Nanobody mutations against a Pseudomonas acetyltransferase: questions and answers

The target is an acetyltransferase from Pseudomonas; the sequence may be one domain of it.

Target sequence: MSNPMPLLDLRLATTTDQPFLDQLYRSTREDLLLLGDTPAIEGLITLQQQVQDKGYRSQFPDARHLLLWQNGQPVARLVIDETLDRLHIVDLTVLATERSQGYGTILLRWAQAQASAAGIALELNVRRFNQGAQRLYLKLGFQRIGGDEVSDHMRWQG

Starting nanobody, numbered sequentially along the chain: EVQLVESGGGLVQAGESLRLSCAASGSTSNIVRVGWYRQPPGKQREGVAAITSGGSIRYAESVKGRFAISKANAKNTVYLQMNSLRPEDTAVYYCKVTGPLPLYWGQGTQVTVSS

This is the structural model for those sequences.
Amino acid sequence: MSNPMPLLDLRLATTTDQPFLDQLYRSTREDLLLLGDTPAIEGLITLQQQVQDKGYRSQFPDARHLLLWQNGQPVARLVIDETLDRLHIVDLTVLATERSQGYGTILLRWAQAQASAAGIALELNVRRFNQGAQRLYLKLGFQRIGGDEVSDHMRWQG
Amino acid sequence: EVQLVESGGGLVQAGESLRLSCAASGSTSNIVRVGWYRQPPGKQREGVAAITSGGSIRYAESVKGRFAISKANAKNTVYLQMNSLRPEDTAVYYCKVTGPLPLYWGQGTQVTVSS
């Protein structure tokens, strides 16, 4: 008899979580790993992770970096920034080996509950080519409210 | 877990001032943002002001220039100084702490501004 889905276990990331964060970023770069498992490719992955992290901390210095834990292991990260009138999902990433288990939906529903409790909208940007994420957001009630040539800006109001 | 106590509300006349306090206790080390929100009679809760652990401050447009948020880190307390109060500022004011999980709201303090 399987257990029900465990309760939400979100924790602020700390420096001890760095090995997971490295694994998580690497799991999003299958495009680079197809070019080979070489020191040059590993160096590029590391550099691009550092650029992303620096970008998030520069643009969203007060954002929370939250890790979803399941069975004693981290499986996903949510980077979320709150202002007086909105809650912004900066990044939502599920470890590649843990995808398709509903963790993205769990994190989105948690974020929706946070926004609703504060009486503010939940917003995000999604690349136009990411059709899977676009469909999920539409299914969860997000609406397109803008965008640019490469991304849609989406909003949910509870 | 975090406990929040708001205080400083009351009945005042238009043009007067009040100072609200939000004192946090318990597991406060991971607090990254403290916000004040208010719920006017018959309306939805709305954001008023917030201060982050890094010192960034934001105000709702309707209160800019009249309200000032500040913090006393040694006391784990955030203050909202409300000057030049107007009847439309009448609301229950809530303190919200962002960072610790689960999310923490105070129970609220009533501010009533008569004309």

Everything below is computed, not measured: the structures are models, and a structure prediction model's score for the interface, not a laboratory assay, decides whether a variant ranks higher or lower.

1. The reference is always the best design so far, and here it is the starting nanobody. How does it compare with the variant R58->E + L103->V, which changes one residue in CDR2 and one in CDR3?
Prediction: the variant ranks far higher and becomes the new reference. The binder's R58 lies against the target's L84; E58 touches both T83 and L84, and its side chain hydrogen-bonds to the backbone of L84. At 103, both leucine and valine make only slight contact with the target. The binder's T98 loses a hydrogen bond to the target's E82. The new bond at 58 plausibly helps, but the two mutations are not separated here.

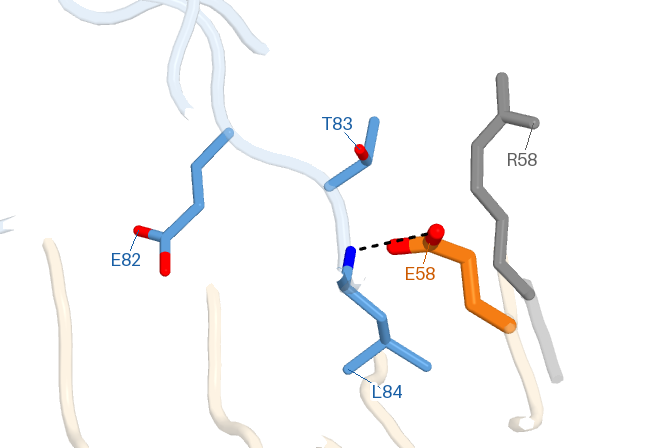
Close-up of R58->E near the target's E82, T83 and L84, with the old side chain in gray, the new one in orange and the target's residues in blue. Here and below, any dashes link polar atoms that lie close in one sampled model; the description keeps to bonds found in a majority of the models.

2. The binder's V32 sits in CDR1 and A50 in CDR2. What happens with V32->Y + A50->Y?
Prediction: this variant ranks far lower, so the reference stays. Y32 still rests on the target's R64, as V32 does. Y50 reaches T83 as well as L84, where A50 meets only L84, but the binder's E58 loses its own contact with T83. One inference is that a large tyrosine at 50 crowds E58; the pair does not show which mutation does the harm.

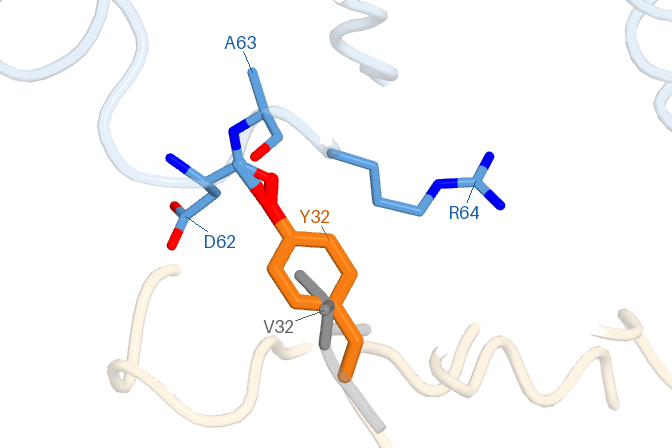
Close-up of V32->Y near the target's D62, A63 and R64.

3. Now take N30->V + K96->V, in CDR1 and CDR3. Does swapping a polar and a charged residue for valine move the ranking up or down?
Prediction: down; the variant ranks lower and is not kept. In the reference, N30 touches the target's L12 and K96 forms a salt bridge with E82. Neither valine holds a steady contact. Elsewhere the binder's P100 gains L12, V103 gains Q114 and W105 gains a side-chain hydrogen bond to the backbone of A117, while T98 loses R64. Valine has no charge to pair with E82, which may explain the drop, though N30->V could contribute.

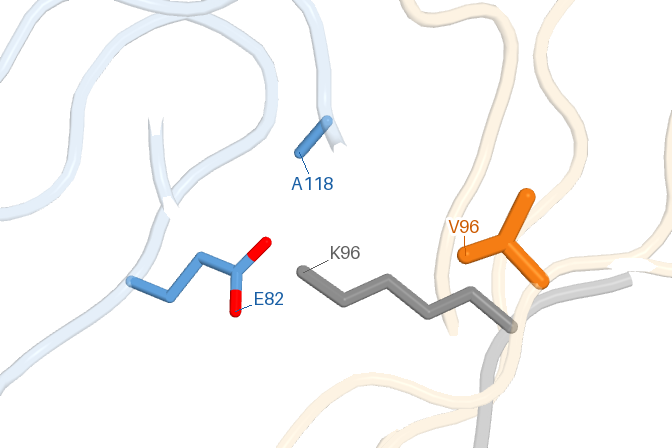
Close-up of K96->V near the target's E82 and A118.

4. Position 58 in CDR2 comes up alone: how does E58->Y fare?
Prediction: it ranks lower, and E58 remains in the reference. The glutamate touches the target's T83 and L84 and hydrogen-bonds to the backbone of L84. Tyrosine keeps only the contact with L84. The lost hydrogen bond is a likely reason, and extra size does not make up for it.

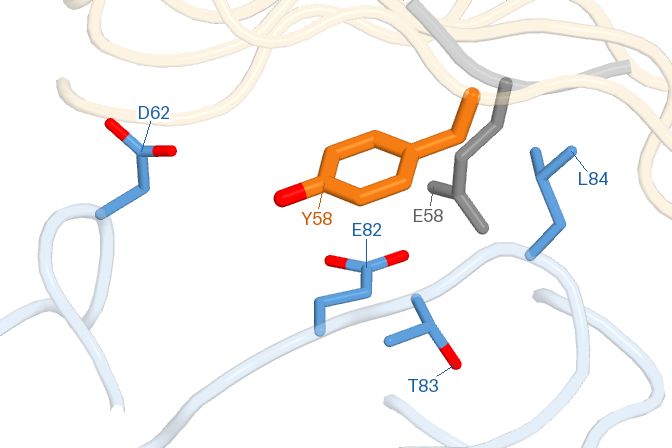
Close-up of E58->Y near the target's D62, E82, T83 and L84.

5. What if position 58 becomes leucine while CDR1 gains a negative charge, as in N30->D + E58->L?
Prediction: the variant ranks far lower, and the reference is unchanged. L58 still touches the target's T83 and L84 but has lost the hydrogen bond to L84. D30 has no steady contact, where N30 meets L12. The binder's R33 trades its salt bridge with E82 for a hydrogen bond to that residue's backbone, R45 loses its bond to the backbone of A117, and T98 loses R64. P100 gains L12 and a backbone hydrogen bond to R64. Leucine's side chain cannot hydrogen-bond, a probable part of the loss, but the share of each mutation is unknown.

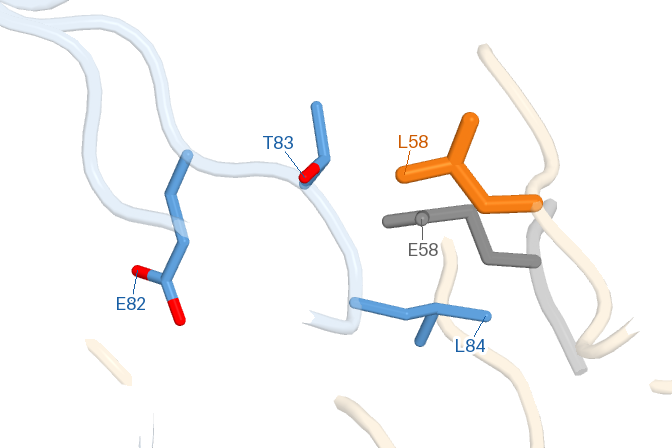
Close-up of E58->L near the target's E82, T83 and L84.

6. The variant A50->S + K96->D makes a small change in CDR2 and reverses a charge in CDR3. Where does it land?
Prediction: far lower than the reference, which stays as it is. A50 touches the target's L84, and K96 forms a salt bridge with E82. In the variant, neither new residue is placed with confidence against the target. Aspartate at 96 would bring a negative charge towards the negative E82, so repulsion is a reasonable inference, although A50->S is not ruled out as a contributor.

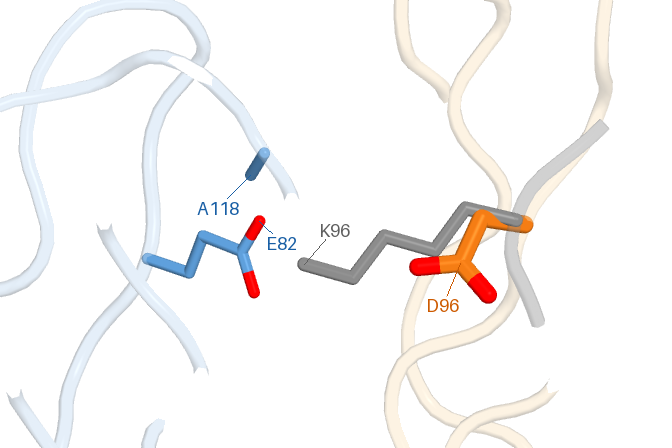
Close-up of K96->D near the target's E82 and A118.

7. Does a small nonpolar side chain serve at position 58, with E58->V as the only mutation?
Prediction: no; this variant ranks far lower, and E58 is retained. V58 still meets the target's L84 but loses T83 and the hydrogen bond to the backbone of L84. The binder's P100 picks up L12, evidently without making up the difference. Valine's side chain cannot form that hydrogen bond, which probably matters.

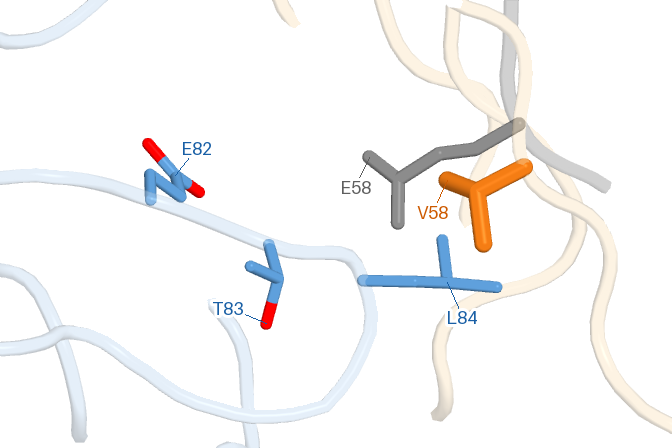
Close-up of E58->V near the target's E82, T83 and L84.

8. R33 sits in CDR1. What does R33->G do on its own?
Prediction: it ranks far lower, leaving the reference in place. R33 lies against the target's E82 and forms a salt bridge with it, whereas the model gives no trustworthy placement for G33. Glycine has no side chain to carry a charge, so losing the partner for E82 is the likely cause.

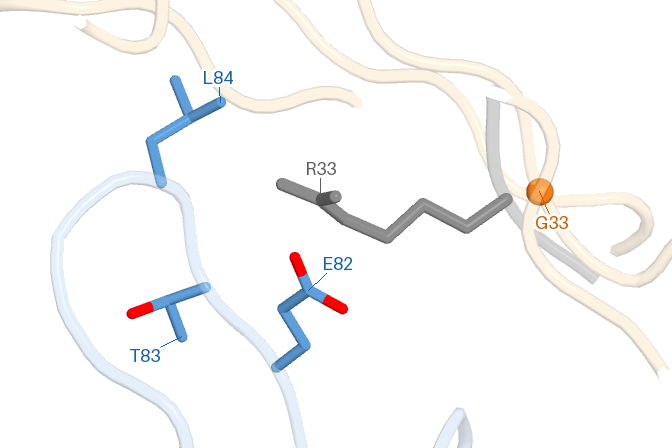
Close-up of R33->G near the target's E82, T83 and L84.

9. Two CDR1 residues change together in N30->F + V32->T. Higher, lower or level?
Prediction: level; the variant ranks about the same as the reference and is not carried forward. N30 touches the target's L12 and V32 touches R64, yet neither F30 nor T32 keeps a steady contact. The contacts do not explain why this costs nothing. Perhaps those two contacts contribute little, or the mutations offset each other.

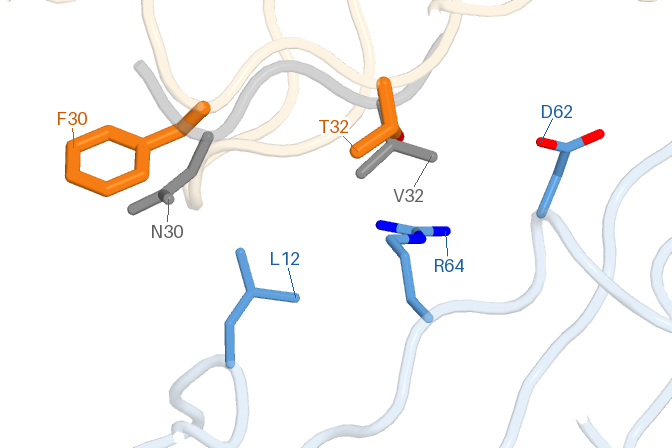
Close-up of N30->F + V32->T near the target's L12, D62 and R64.

10. S56 is in CDR2 and G99 in CDR3. How does S56->N + G99->F rank?
Prediction: it ranks higher, and both mutations enter the reference. S56 only grazes the target's D62, while N56 hydrogen-bonds to it. F99 has slight contact with R64, much as G99 does, and gives up a slight contact with L12. The binder's P100 gains L12 and a backbone hydrogen bond to R64, while T98 loses R64 and W105 loses A117. The polar N56 seems well matched to charged D62, but the gain belongs to the pair.

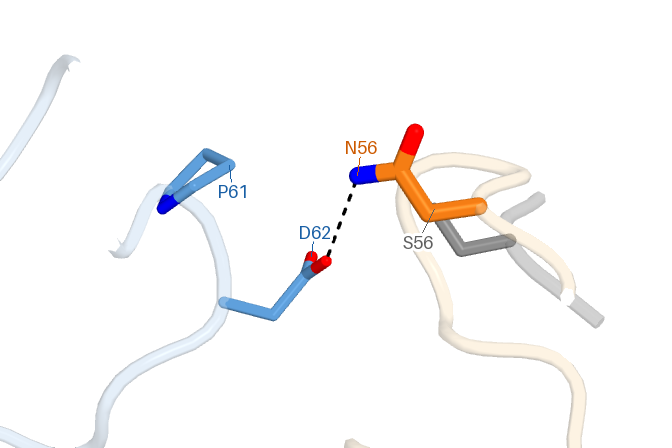
Close-up of S56->N near the target's P61 and D62.

11. T28 in CDR1 has no steady contact with the target. Does T28->V matter?
Prediction: it does, since the variant ranks lower and T28 stays. V28 has no steady contact either. The binder's T98 gains the target's R64 and W105 gains A117, while R33 loses T83. These mixed shifts do not clearly explain the result.

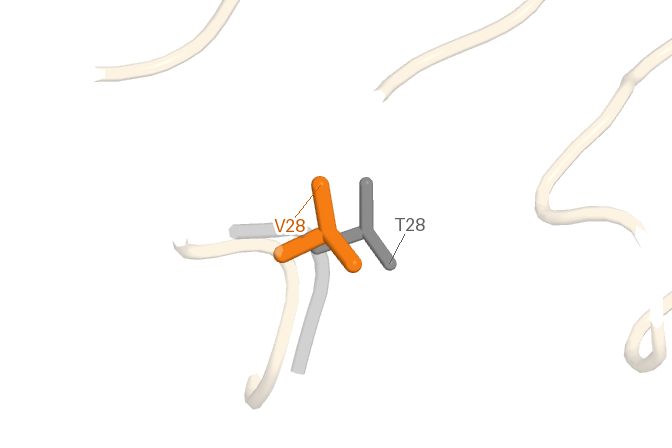
Close-up of T28->V, where no target residue is close enough to be drawn.

12. Aromatic bulk arrives in CDR2 and a reshaped nonpolar residue in CDR3 with E58->F + L101->I. What follows?
Prediction: the variant ranks far lower and is dropped. E58 touches the target's T83 and L84 and bonds to the backbone of L84, despite lying near the like-charged D85. L101 rests on L10 and L66. Neither F58 nor I101 is confidently positioned. Phenylalanine cannot supply the glutamate's side-chain hydrogen bond, a plausible reason, but the effect of L101->I remains untested by itself.

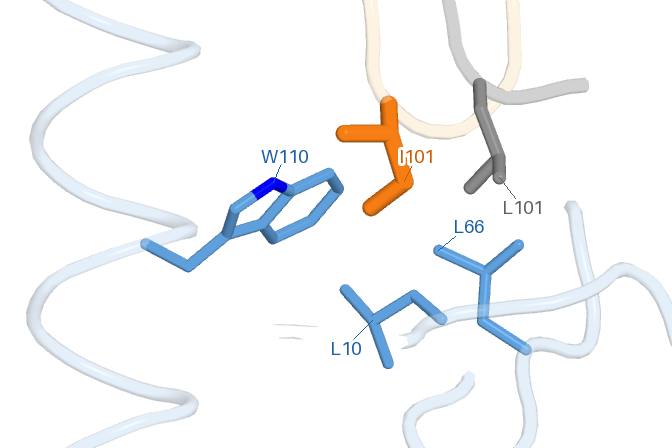
Close-up of L101->I near the target's L10, L66 and W110.

13. Next comes R33->S + T98->P, in CDR1 and CDR3. Which way does it go?
Prediction: far lower, with the reference unchanged. R33 touches the target's E82 and T83 and hydrogen-bonds to the backbone of E82; T98 only brushes R64 and E82. Confidence in the placement is lost at both positions. Serine is short and uncharged, so it is a poor stand-in for arginine beside E82, though T98->P may share the blame.

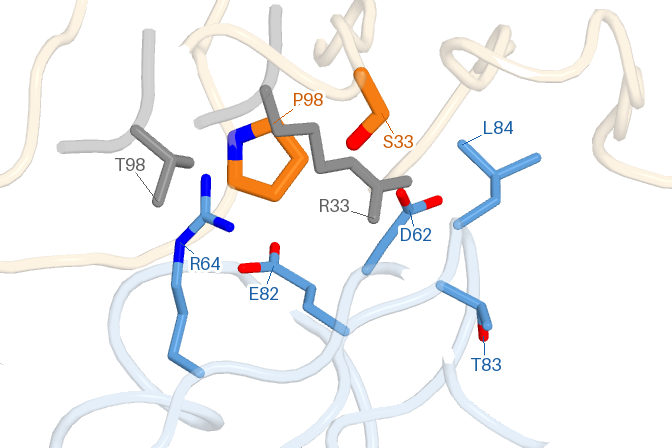
Close-up of R33->S + T98->P near the target's D62, R64, E82, T83 and L84.

14. Suppose the positive charge at 33 is kept, with R33->K + P100->S. Is that enough?
Prediction: it is not; the variant ranks far lower. K33 keeps the hydrogen bond to the backbone of the target's E82 but loses the closer contact with E82 and T83. S100 still touches L12 but loses the backbone hydrogen bond to R64, and the binder's W105 gains A117. Small, polar serine suits nonpolar L12 less well, which may add to the loss; the mutations are not separated.

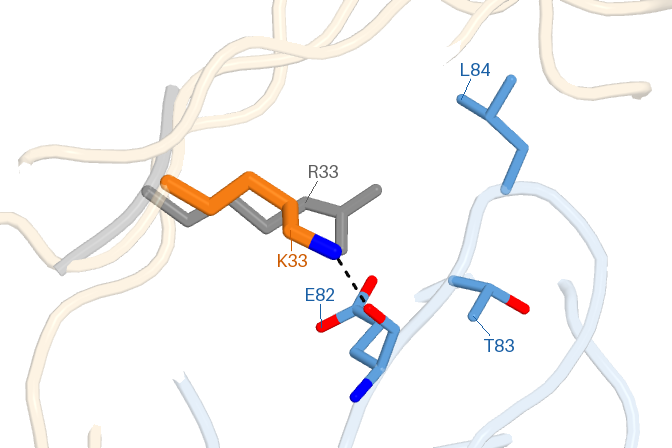
Close-up of R33->K near the target's E82, T83 and L84.

15. Y59 in CDR2 and F99 in CDR3 both sit at the margin of the interface. What does Y59->S + F99->W do?
Prediction: the variant ranks lower, so Y59 and F99 stay. Residue 59 has slight contact with the target's L84 before and after, and residue 99 likewise with R64. The binder's T98 gains R64, but P100 loses its backbone hydrogen bond to R64. That loss may matter, yet the contacts give only a partial account.

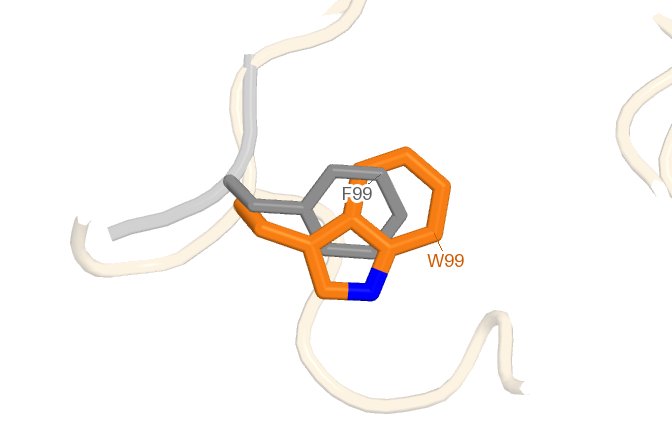
Close-up of F99->W, where no target residue is close enough to be drawn.

16. Can a more polar side chain at CDR3 position 98 help, as in T98->N?
Prediction: it ranks lower, and T98 is kept. N98 forms a hydrogen bond with the target's E82, where T98 makes only slight contact with E82 and R64. The binder's R33, however, loses T83. The added bond does not bring a better rank, and the contacts do not fully say why.

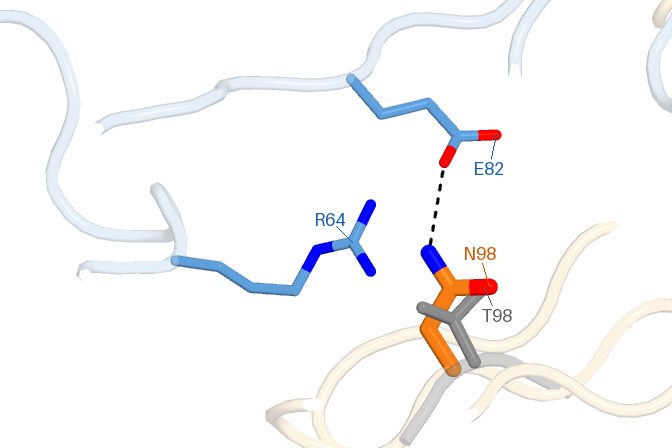
Close-up of T98->N near the target's R64 and E82.

17. Is an aromatic residue acceptable at position 33, with R33->Y alone?
Prediction: this one ranks lower too, and the reference holds. Y33 still rests on the target's E82 but loses T83 and the hydrogen bond to the backbone of E82. The binder's L101 also loses L66. Tyrosine lacks arginine's positive charge, a likely handicap next to E82.

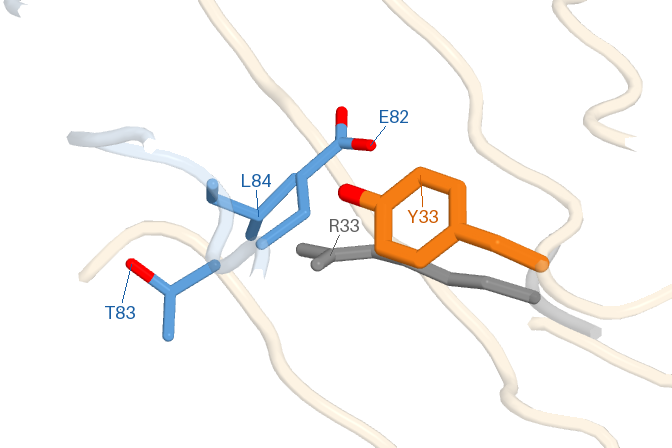
Close-up of R33->Y near the target's E82, T83 and L84.

18. P100 in CDR3 touches the target's L12. How does P100->I compare?
Prediction: it ranks far higher and becomes the reference. I100 keeps the contact with L12 and the backbone hydrogen bond to R64. Elsewhere, the binder's Y37 gains contact with L84 and a side-chain hydrogen bond to its backbone, and N56 now rests on D62. Isoleucine is nonpolar and suits L12, which fits the gain, as do the new contacts around it.

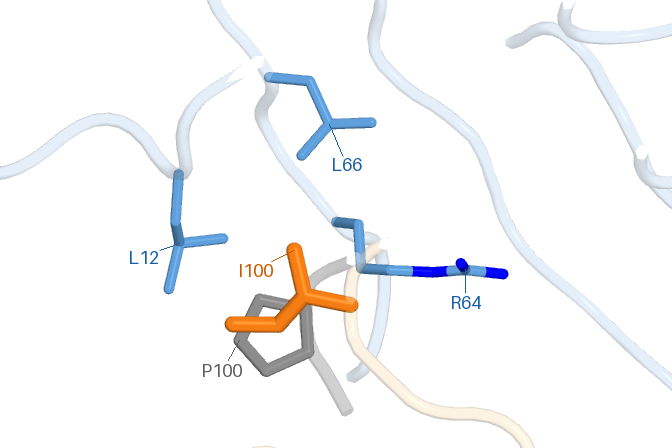
Close-up of P100->I near the target's L12, R64 and L66.

The overall best is this last variant, which carries R58->E, L103->V, S56->N, G99->F and P100->I and is predicted to rank far higher than the starting nanobody.

Final nanobody sequence: EVQLVESGGGLVQAGESLRLSCAASGSTSNIVRVGWYRQPPGKQREGVAAITSGGNIEYAESVKGRFAISKANAKNTVYLQMNSLRPEDTAVYYCKVTFILPVYWGQGTQVTVSS

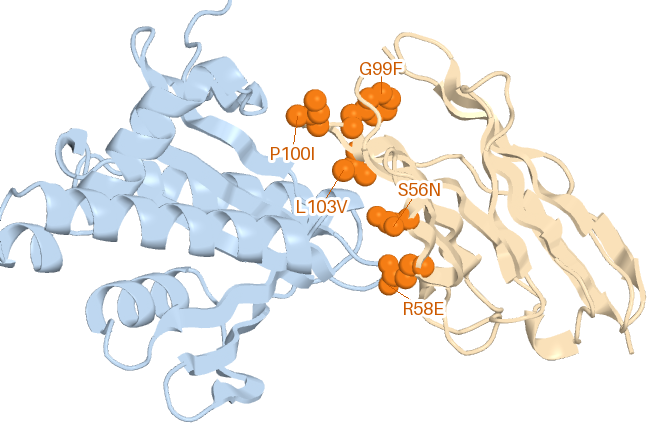
The whole final complex, with the target in pale blue, the binder in pale orange and the side chains that differ from the start as orange spheres.

What this target wants from a binder

The predictions favor matching the target's strand and loop around E82, T83 and L84 with the right polar groups. At binder position 58, they favor glutamate, which can hydrogen-bond to the backbone of L84. Tyrosine and valine rank lower alone, and leucine and phenylalanine do so in pairs, so nonpolar or aromatic replacements are best avoided.

At 33, arginine is favored beside E82. Glycine and tyrosine fail to match it alone; serine and lysine appear only in lower-ranking pairs, so positive charge by itself may not be enough. At 96, a positive lysine also suits E82, but valine and aspartate were tried only alongside other mutations, so that lesson is more tentative.

Position 100 favors a bulky nonpolar residue against L12: isoleucine ranks above proline, while serine was tried only in a pair. L101 rests on L10 and W110 in the final model, and the one test of isoleucine there was also paired. Asparagine at 56 suits D62, though its gain came together with phenylalanine at 99.

Threonine is worth keeping at 98, where an extra hydrogen bond does not improve the rank, and at 28, which matters without touching the target. Positions 30 and 32 tolerate phenylalanine and threonine together, but their other replacements came only in lower-ranking pairs, so their separate needs remain open.